Reading a nanobody interface on a gamma carbonic anhydrase family protein

The surface this nanobody covers lies near the N-terminus of its target, a gamma carbonic anhydrase family protein from Actinomycetota. It consists mostly of loops, with a little strand alongside.

The target sequence is: MAVYALGDQVPDLHPSAYVHPQATVIGSVVLGAGASVWPGAVLRGDYGTITVGARTSVQDGTVVHTRRYATGLTLLRS

The starting nanobody is: EVQLVESGGGLVQPGGSLRLSCAASDYLDSSYVVGWYRQAPGKGREFVAAITYRGRTDYADSVKGRFTISRDNSKNTVYLQMNSLRAEDTAVYYCAARRITSITFKYWGQGTQVTVSS

The predicted pose of the binder on its target:
């Protein structure tokens, strides 16, 4: 399974979002409508929230995680 | 392996309401998206609504404000409340599910007929 809770922090996916089986989504991650996460990508929202905007593709091998002092990240479609 | 069974279809007058239910053979946890599609005679299947385990929803524009998808996780059941029904809502309604790691809906019910007629 490519999507994991981190304690009470559970990923929140729009019904049209897609997560490839070889991608990893952990904790406080929000995926917007038509968002996708591709092989080898890692999104880990532990200290804060990672938001992937609508129709935004998180490309192969992309690694994003929050840090203690930088608690919010938003990824937008390019 | 996941089996879906729809119920609640029938004949209703325009402006009326129906509530469809979709029961699943396996527990549909957070790894699934569940939705409703419909197919009128001679047309392709059309998206109606979808819901995630956490309750995020999506609707086709043609049903927004009239239909409400919901789920009861304790009963492993997804519902479609259809209000203000119109003749163009006449179709076979299918419950469908996909894993979030699948691009396509792979689990389909047999369908339940909804007919809106005077």
């Amino acid at each position: 399974m490519a999507v994991y809770a981190l304690g009470d922090q559970v990923p929140d996916l729009h019904p049209s979002a897609y997560v490839h089986p070889q991608a990893t989504v952990i904790g406080s991650v929000v995926l917007g409508a038509g968002a996708s996460v591709w092989p080898g990508a890692v999104l880990r929202g532990d200290y804060g929230t990672i938001t992937v905007g609508a129709r935004t593709s998180v490309q192969d091998g992309t690694v994003v995680h929050t840090r203690r002092y930088a608690t919010g990240l938003t990824l937008l479609r390019s | 392996e996941v089996q879906l069974v729809e119920s609640g279809g029938g004949l209703v007058q325009p402006g009326g309401s129906l509530r469809l239910s979709c029961a699943a053979s396996d527990y549909l946890d957070s790894s699934y998206v569940v939705g409703w599609y419909r197919q009128a005679p001679g047309k392709g299947r059309e998206f109606v609504a979808a819901i995630t385990y956490r309750g995020r929803t999506d609707y086709a524009d043609s049903v927004k404000g009239r239909f409400t998808i919901s789920r009861d996780n304790s009963k492993n059941t997804v519902y479609l409340q259809m209000n203000s029904l119109r003749a163009e809502d006449t179709a076979v309604y299918y419950c469908a599910a996909r894993r979030i790691t699948s691009i396509t809906f792979k689990y389909w019910g047999q369908g339940t007929q909804v007919t809106v007629s005077s």

All structures here are predictions, and every effect on binding is computed from them, not measured. Residues are numbered sequentially along each chain, not by an antibody scheme. Each step alters the working design, meaning the best so far, and is compared with it.

The binder's V33, in CDR1, rests against the target's P15. What does V33Y do to affinity? Predicted affinity falls sharply, and no reliable complex forms. The binder's A50 and T52 also meet this proline, so there is probably little room for a tyrosine ring. Valine stays.

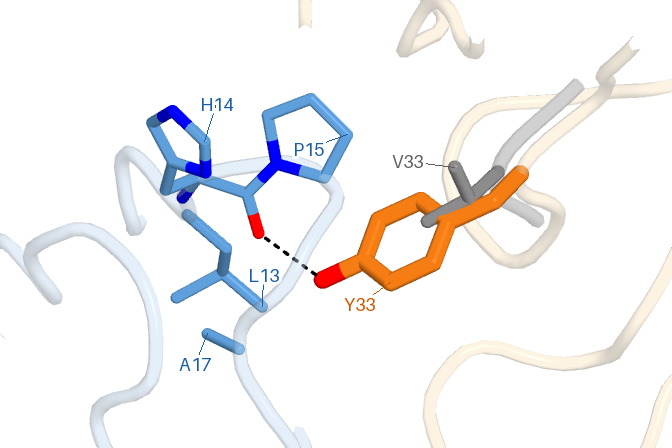
V33Y near target L13, H14, P15 and A17, with the old side chain gray, the new one orange and target residues blue. The close-ups each come from a single predicted structure, whose polar contacts are dashed; only those that persist from model to model count as bonds in the text.

In CDR3, R98 hydrogen bonds to the backbone of target P15 and A17. Is binding lost with R98S? Yes, it is predicted to decline steeply, leaving no convincing pose. Arginine carries hydrogen-bond donors on a long arm, well suited to backbone carbonyls, and serine is likely too short to reach them.

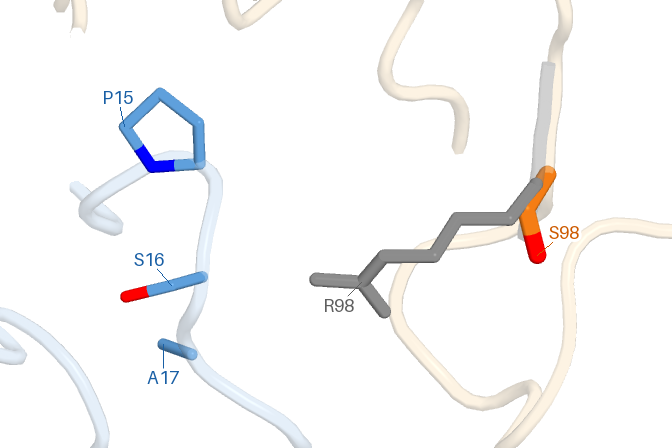
R98S, laid onto the earlier design's pose, with target P15, S16 and A17.

R56 in CDR2 forms a salt bridge with target D12, hydrogen bonds to the backbone of D12 and L31, and lies along D12 through P15. I100 in CDR3 touches target V3 and L13 and pairs backbone to backbone with V19. Would R56Y/I100E be an upgrade? No, the prediction is a large downgrade, without a dependable pose. Losing the salt bridge could hurt, as could putting a charge among nonpolar groups, but we cannot separate the two.

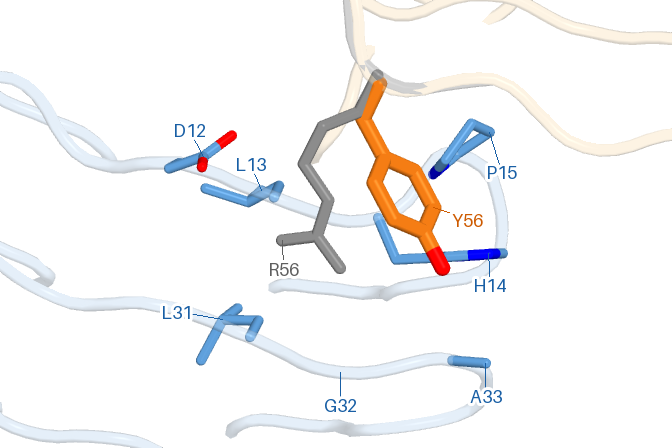
R56Y, laid onto the earlier design's pose, with target D12 through P15 and L31.

Return to the binder's V33, against target P15. How does V33L affect affinity? The computed affinity drops heavily, and the binder finds no clear placement. Leucine is just one carbon larger and still nonpolar. Taken with tyrosine, this suggests a space fitted closely to valine's size and shape.

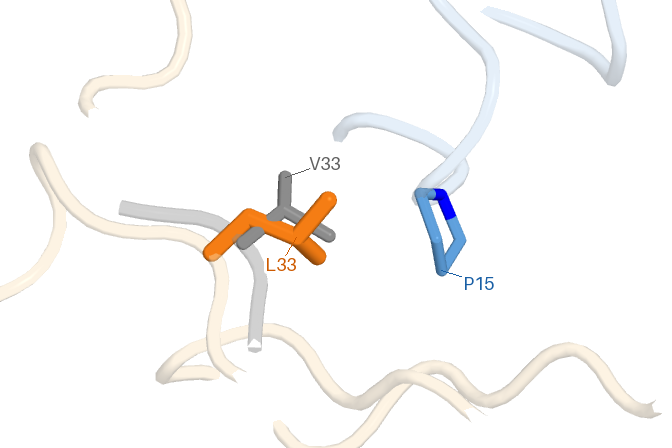
V33L beside target P15.

Now pair the binder's R56, with its bonds to target D12 and L31, with CDR3's S102, which only grazes target Y18. Is binding lost with R56I/S102T? Yes, the modelled loss is severe, with no trustworthy complex. Isoleucine can supply neither arginine's charge nor its side-chain hydrogen bonds, making it the likelier cause, although neither substitution is tested alone.

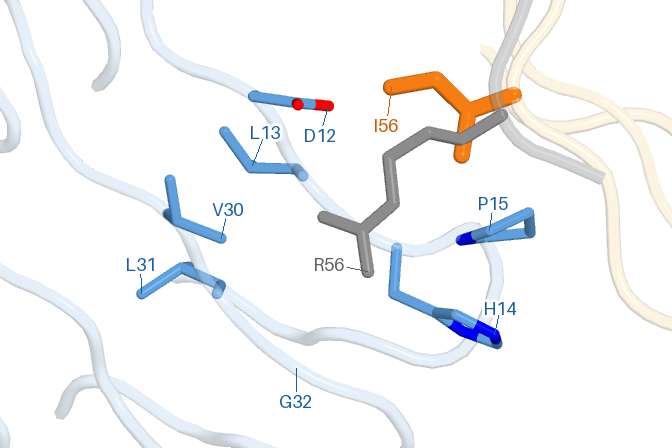
R56I with target D12 through P15 and V30 through G32.

T101 in CDR3 sits against the target's P21. Suppose we swap in T101I: is that an upgrade? No, it is predicted to be a major downgrade, and the pose becomes uncertain. Threonine's hydroxyl or its smaller size may matter, but the contact with P21 does not tell us which.

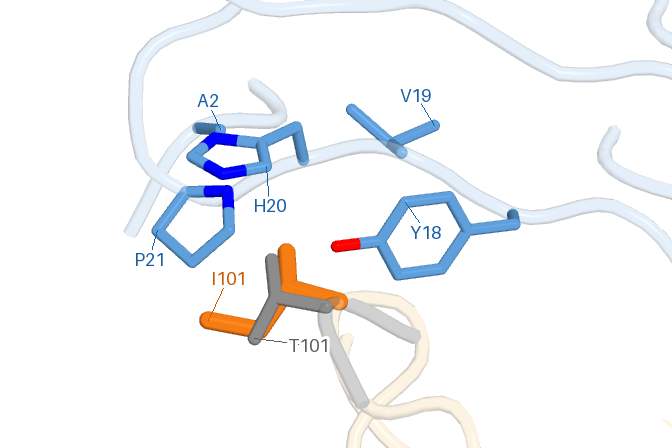
T101I with target A2 and Y18 through P21.

The binder's I100 contacts target V3 and L13 while its backbone bonds to V19. What is the effect of I100F? Predicted affinity rises greatly. Phenylalanine keeps L13 and the V19 bond while exchanging V3 for A17, and the binder's R54 gains contact with target D12. The broad, flat ring probably fills this nonpolar patch better than a branched chain. I100F enters the working design.

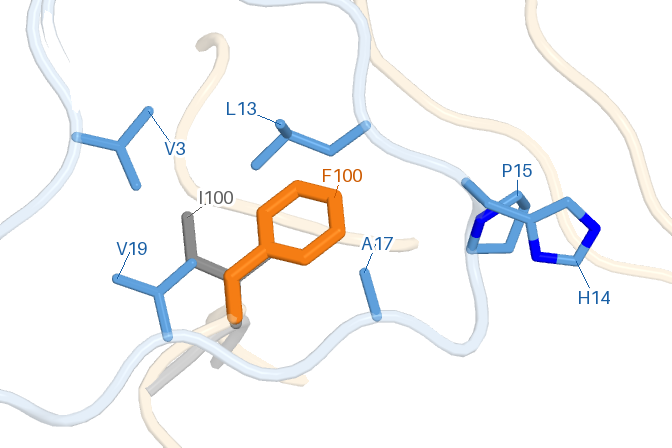
I100F with target V3, L13, H14, P15, A17 and V19.

In CDR1, S31 lies against the target's M1. Is binding lost with S31T? No, it is expected to stay about the same. Threonine makes no lasting contact with the target, which suggests that the touch at the chain's tip contributes little. With nothing gained, serine remains.

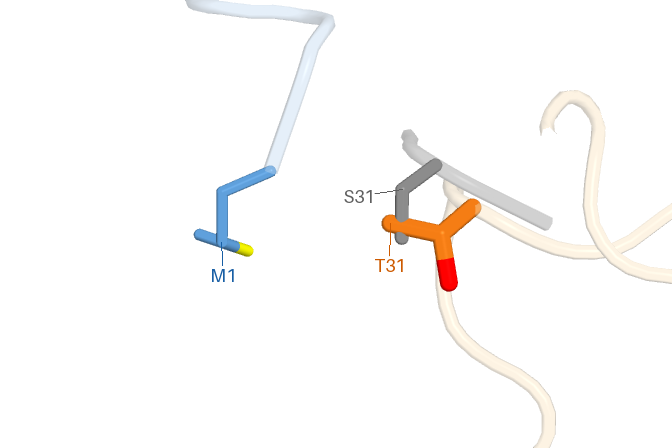
S31T near target M1.

T57 in CDR2 only brushes target H14 and P15. Would T57M improve binding? No, in the prediction it is more of a wash. Methionine brushes the same residues just as lightly, so its extra length apparently finds nothing to grip. We retain threonine.

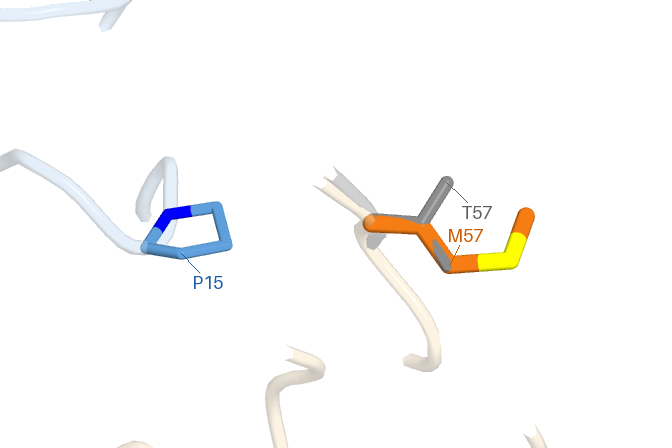
T57M near target P15.

D29 in CDR1 is in faint contact with target M1, while the binder's R98 bonds to the backbone of P15 and A17. What does D29N/R98D do to affinity? Modelled affinity plunges, and no credible pose remains. Aspartate is short and would offer negative charge to carbonyl oxygens that need donors. The earlier serine result points toward position 98, though D29N may contribute.

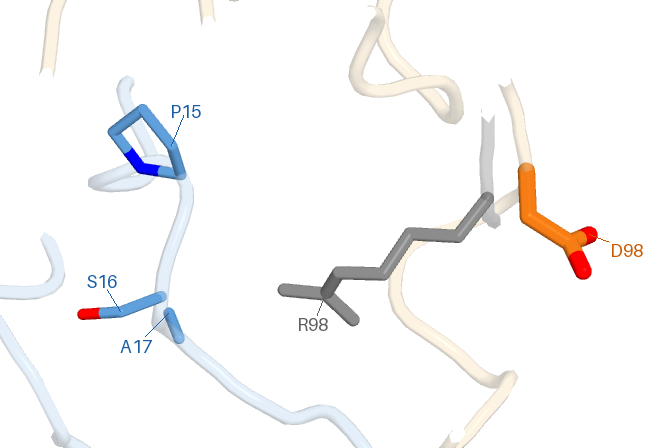
R98D with target P15, S16 and A17.

D58 in CDR2 rests on target H14 and P15, and the binder's F100 covers L13 and A17 while bonding to V19. Is binding lost with D58G/F100N? Yes, a large decline is predicted, with no reliable arrangement of the chains. Glycine removes one packing side chain, and asparagine replaces another with a small polar group. Either could be responsible.

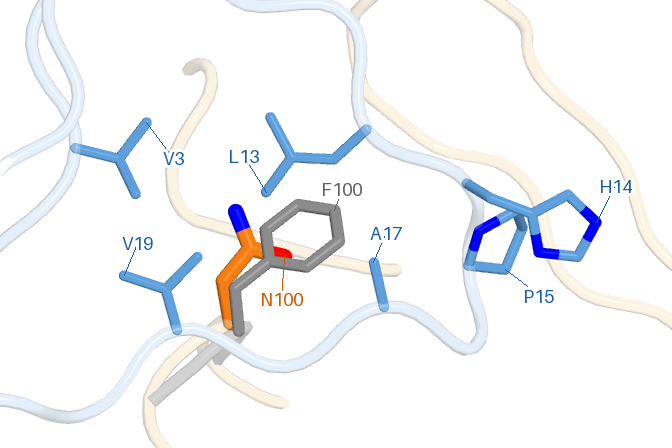
F100N with target V3, L13, H14, P15, A17 and V19.

Take the binder's D58 alone, against target H14 and P15. Would D58N be an upgrade? No, computed binding is essentially level. Asparagine has nearly the same shape and holds the same contacts, so the negative charge seems dispensable. Aspartate stays in the working design.

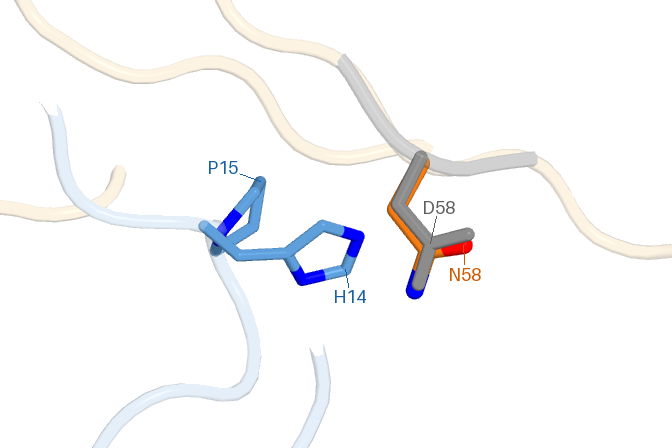
D58N with target H14 and P15.

R54 in CDR2 lies against target V10 and D12 and hydrogen bonds to the V10 backbone. How does R54S affect affinity? Predicted affinity decreases. Serine makes a hydrogen bond to D12 but gives up the packing and the bond to V10. The new bond apparently cannot repay the loss of arginine's reach, and perhaps of its positive charge near D12.

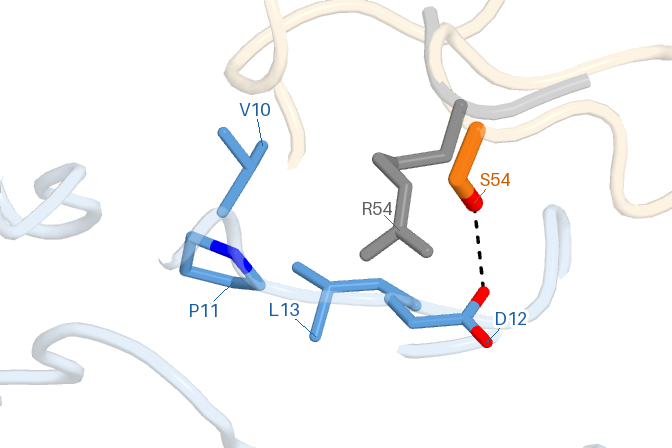
R54S with target V10 through L13.

Consider again the binder's R98 and its bonds to the backbone of target P15 and A17. Is binding lost with R98I? Yes, it is expected to weaken drastically, and the complex is no longer well defined. Nonpolar bulk does no better than serine or aspartate. All three lack a long hydrogen-bond donor, which is probably what this spot requires.

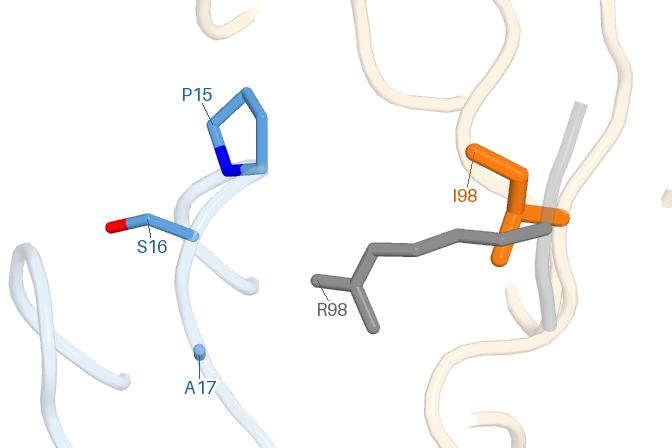
R98I with target P15, S16 and A17.

T52 in CDR2 touches target P15, and the binder's F100 sits on L13 and A17, its backbone paired with V19. Suppose we introduce T52W/F100Y: does binding improve? No, the modelled result is a steep downgrade with no dependable pose. Tryptophan may crowd the proline, or tyrosine may bury a hydroxyl without a partner. This pair cannot distinguish those explanations.

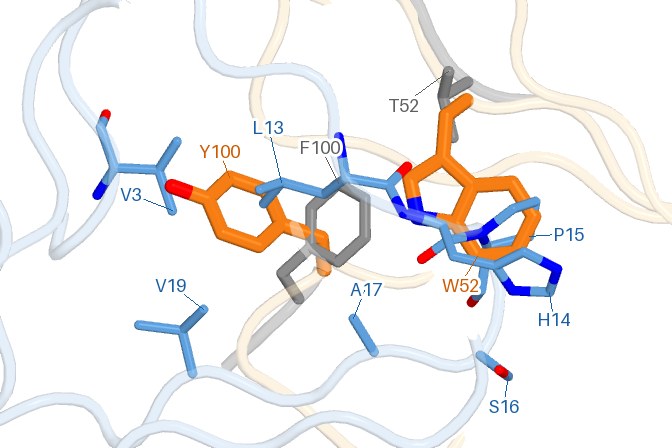
T52W/F100Y, laid onto the earlier design's pose, with target V3, L13 through A17 and V19.

S30 in CDR1 just reaches target V3 and V10. What does S30F do to affinity? Predicted affinity increases. The ring settles against target V3, Y4, A5, V10 and P11, likely covering a largely nonpolar surface that serine leaves exposed. S30F is carried forward alongside I100F.

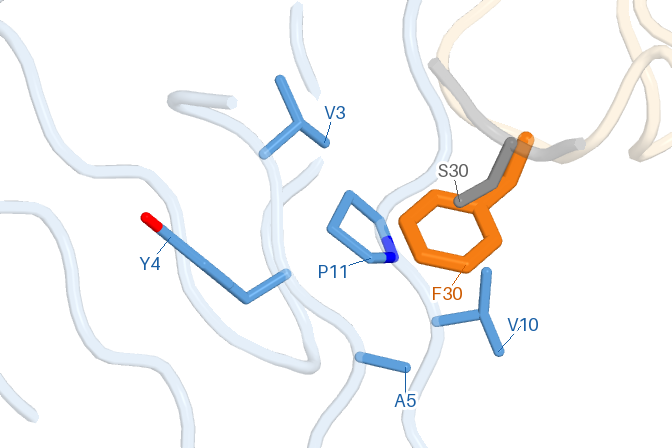
S30F with target V3, Y4, A5, V10 and P11.

I103 in CDR3 leans on the target's Y18. Is binding lost with I103V? No, the prediction has it preserved. Valine still meets the tyrosine, so isoleucine's extra carbon seems to add little. The working design is unchanged.

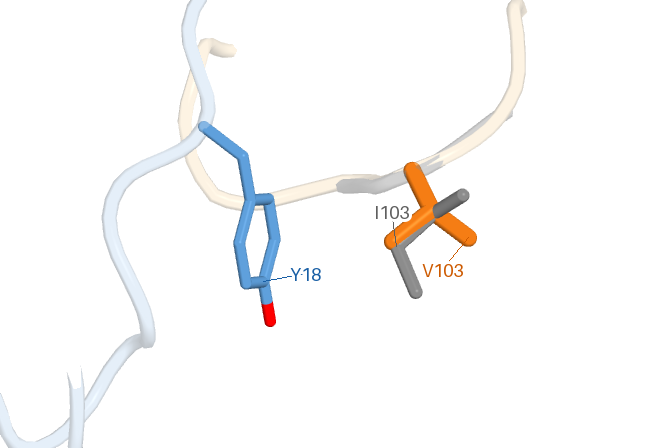
I103V beside target Y18.

In the present working design, the binder's S31 has no persistent target contact, and its I103 rests on target Y18. Would S31T/I103R be an upgrade? Yes, it is a predicted upgrade, and both substitutions are kept. T31 grazes target V3, while R103 maintains contact with Y18. Arginine can lay its flat, charged end over an aromatic ring, which might help. S31T made little difference earlier, but that was before F30 arrived, so we cannot credit R103 alone.

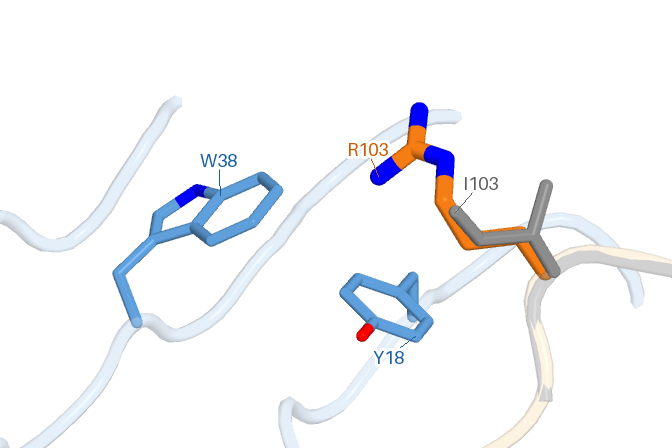
I103R with target Y18 and W38.

The binder's F100 contacts target L13 and A17 and pairs with the V19 backbone. What is the effect of F100L? Computed affinity falls sharply. Leucine keeps the backbone bond but touches V3 and L13, as isoleucine did, and loses A17. Nearby, the binder's T52 gains a hydrogen bond to the target's L13 backbone, and R56 picks up L13 while losing P15. Being nonpolar is apparently not enough here, and the ring's shape probably matters. Phenylalanine stays.

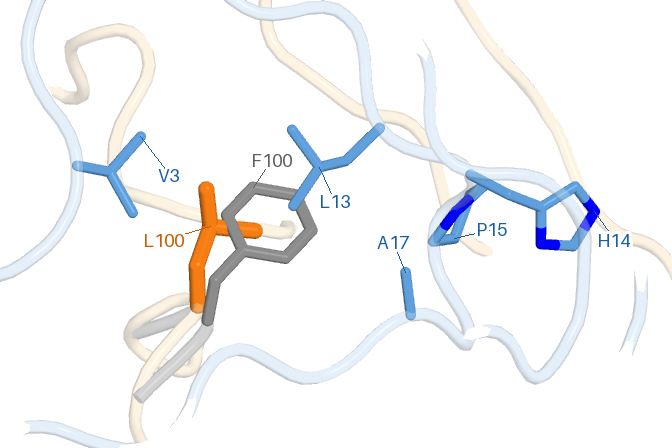
F100L with target V3, L13, H14, P15 and A17.

The best design overall carries S30F/S31T/I100F/I103R. It is predicted to bind far better than the starting nanobody, with a confidently modelled interface.

Its sequence is: EVQLVESGGGLVQPGGSLRLSCAASDYLDFTYVVGWYRQAPGKGREFVAAITYRGRTDYADSVKGRFTISRDNSKNTVYLQMNSLRAEDTAVYYCAARRFTSRTFKYWGQGTQVTVSS

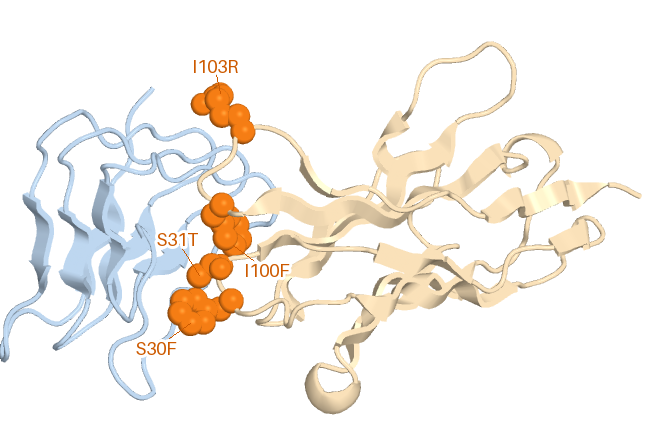
The whole final complex, with the target pale blue, the binder pale orange and side chains that differ from the start shown as orange spheres.

So what does this target want from a binder? The predictions favor phenylalanine at two positions: binder 100, over target L13 and A17 with its backbone paired to V19, and binder 30, on the patch formed by V3, Y4, A5, V10 and P11. They also favor arginines that reach the target's backbone, with R98 bonding to P15 and A17 and R54 to V10. R56 bonds to D12 and L31 and adds a salt bridge, though it is only ever replaced in paired substitutions.

Around the target's prolines, the predictions favor keeping compact side chains: the binder's V33, A50 and T52 at P15, and T101 at P21. Binder position 103 accepts several side chains against target Y18, with arginine alongside T31 faring best, while positions 57 and 58 tolerate methionine and asparagine respectively. The changes to avoid are added bulk at 33, isoleucine at 101, shorter replacements for the backbone-bonding arginines, and aliphatic or polar replacements for F100.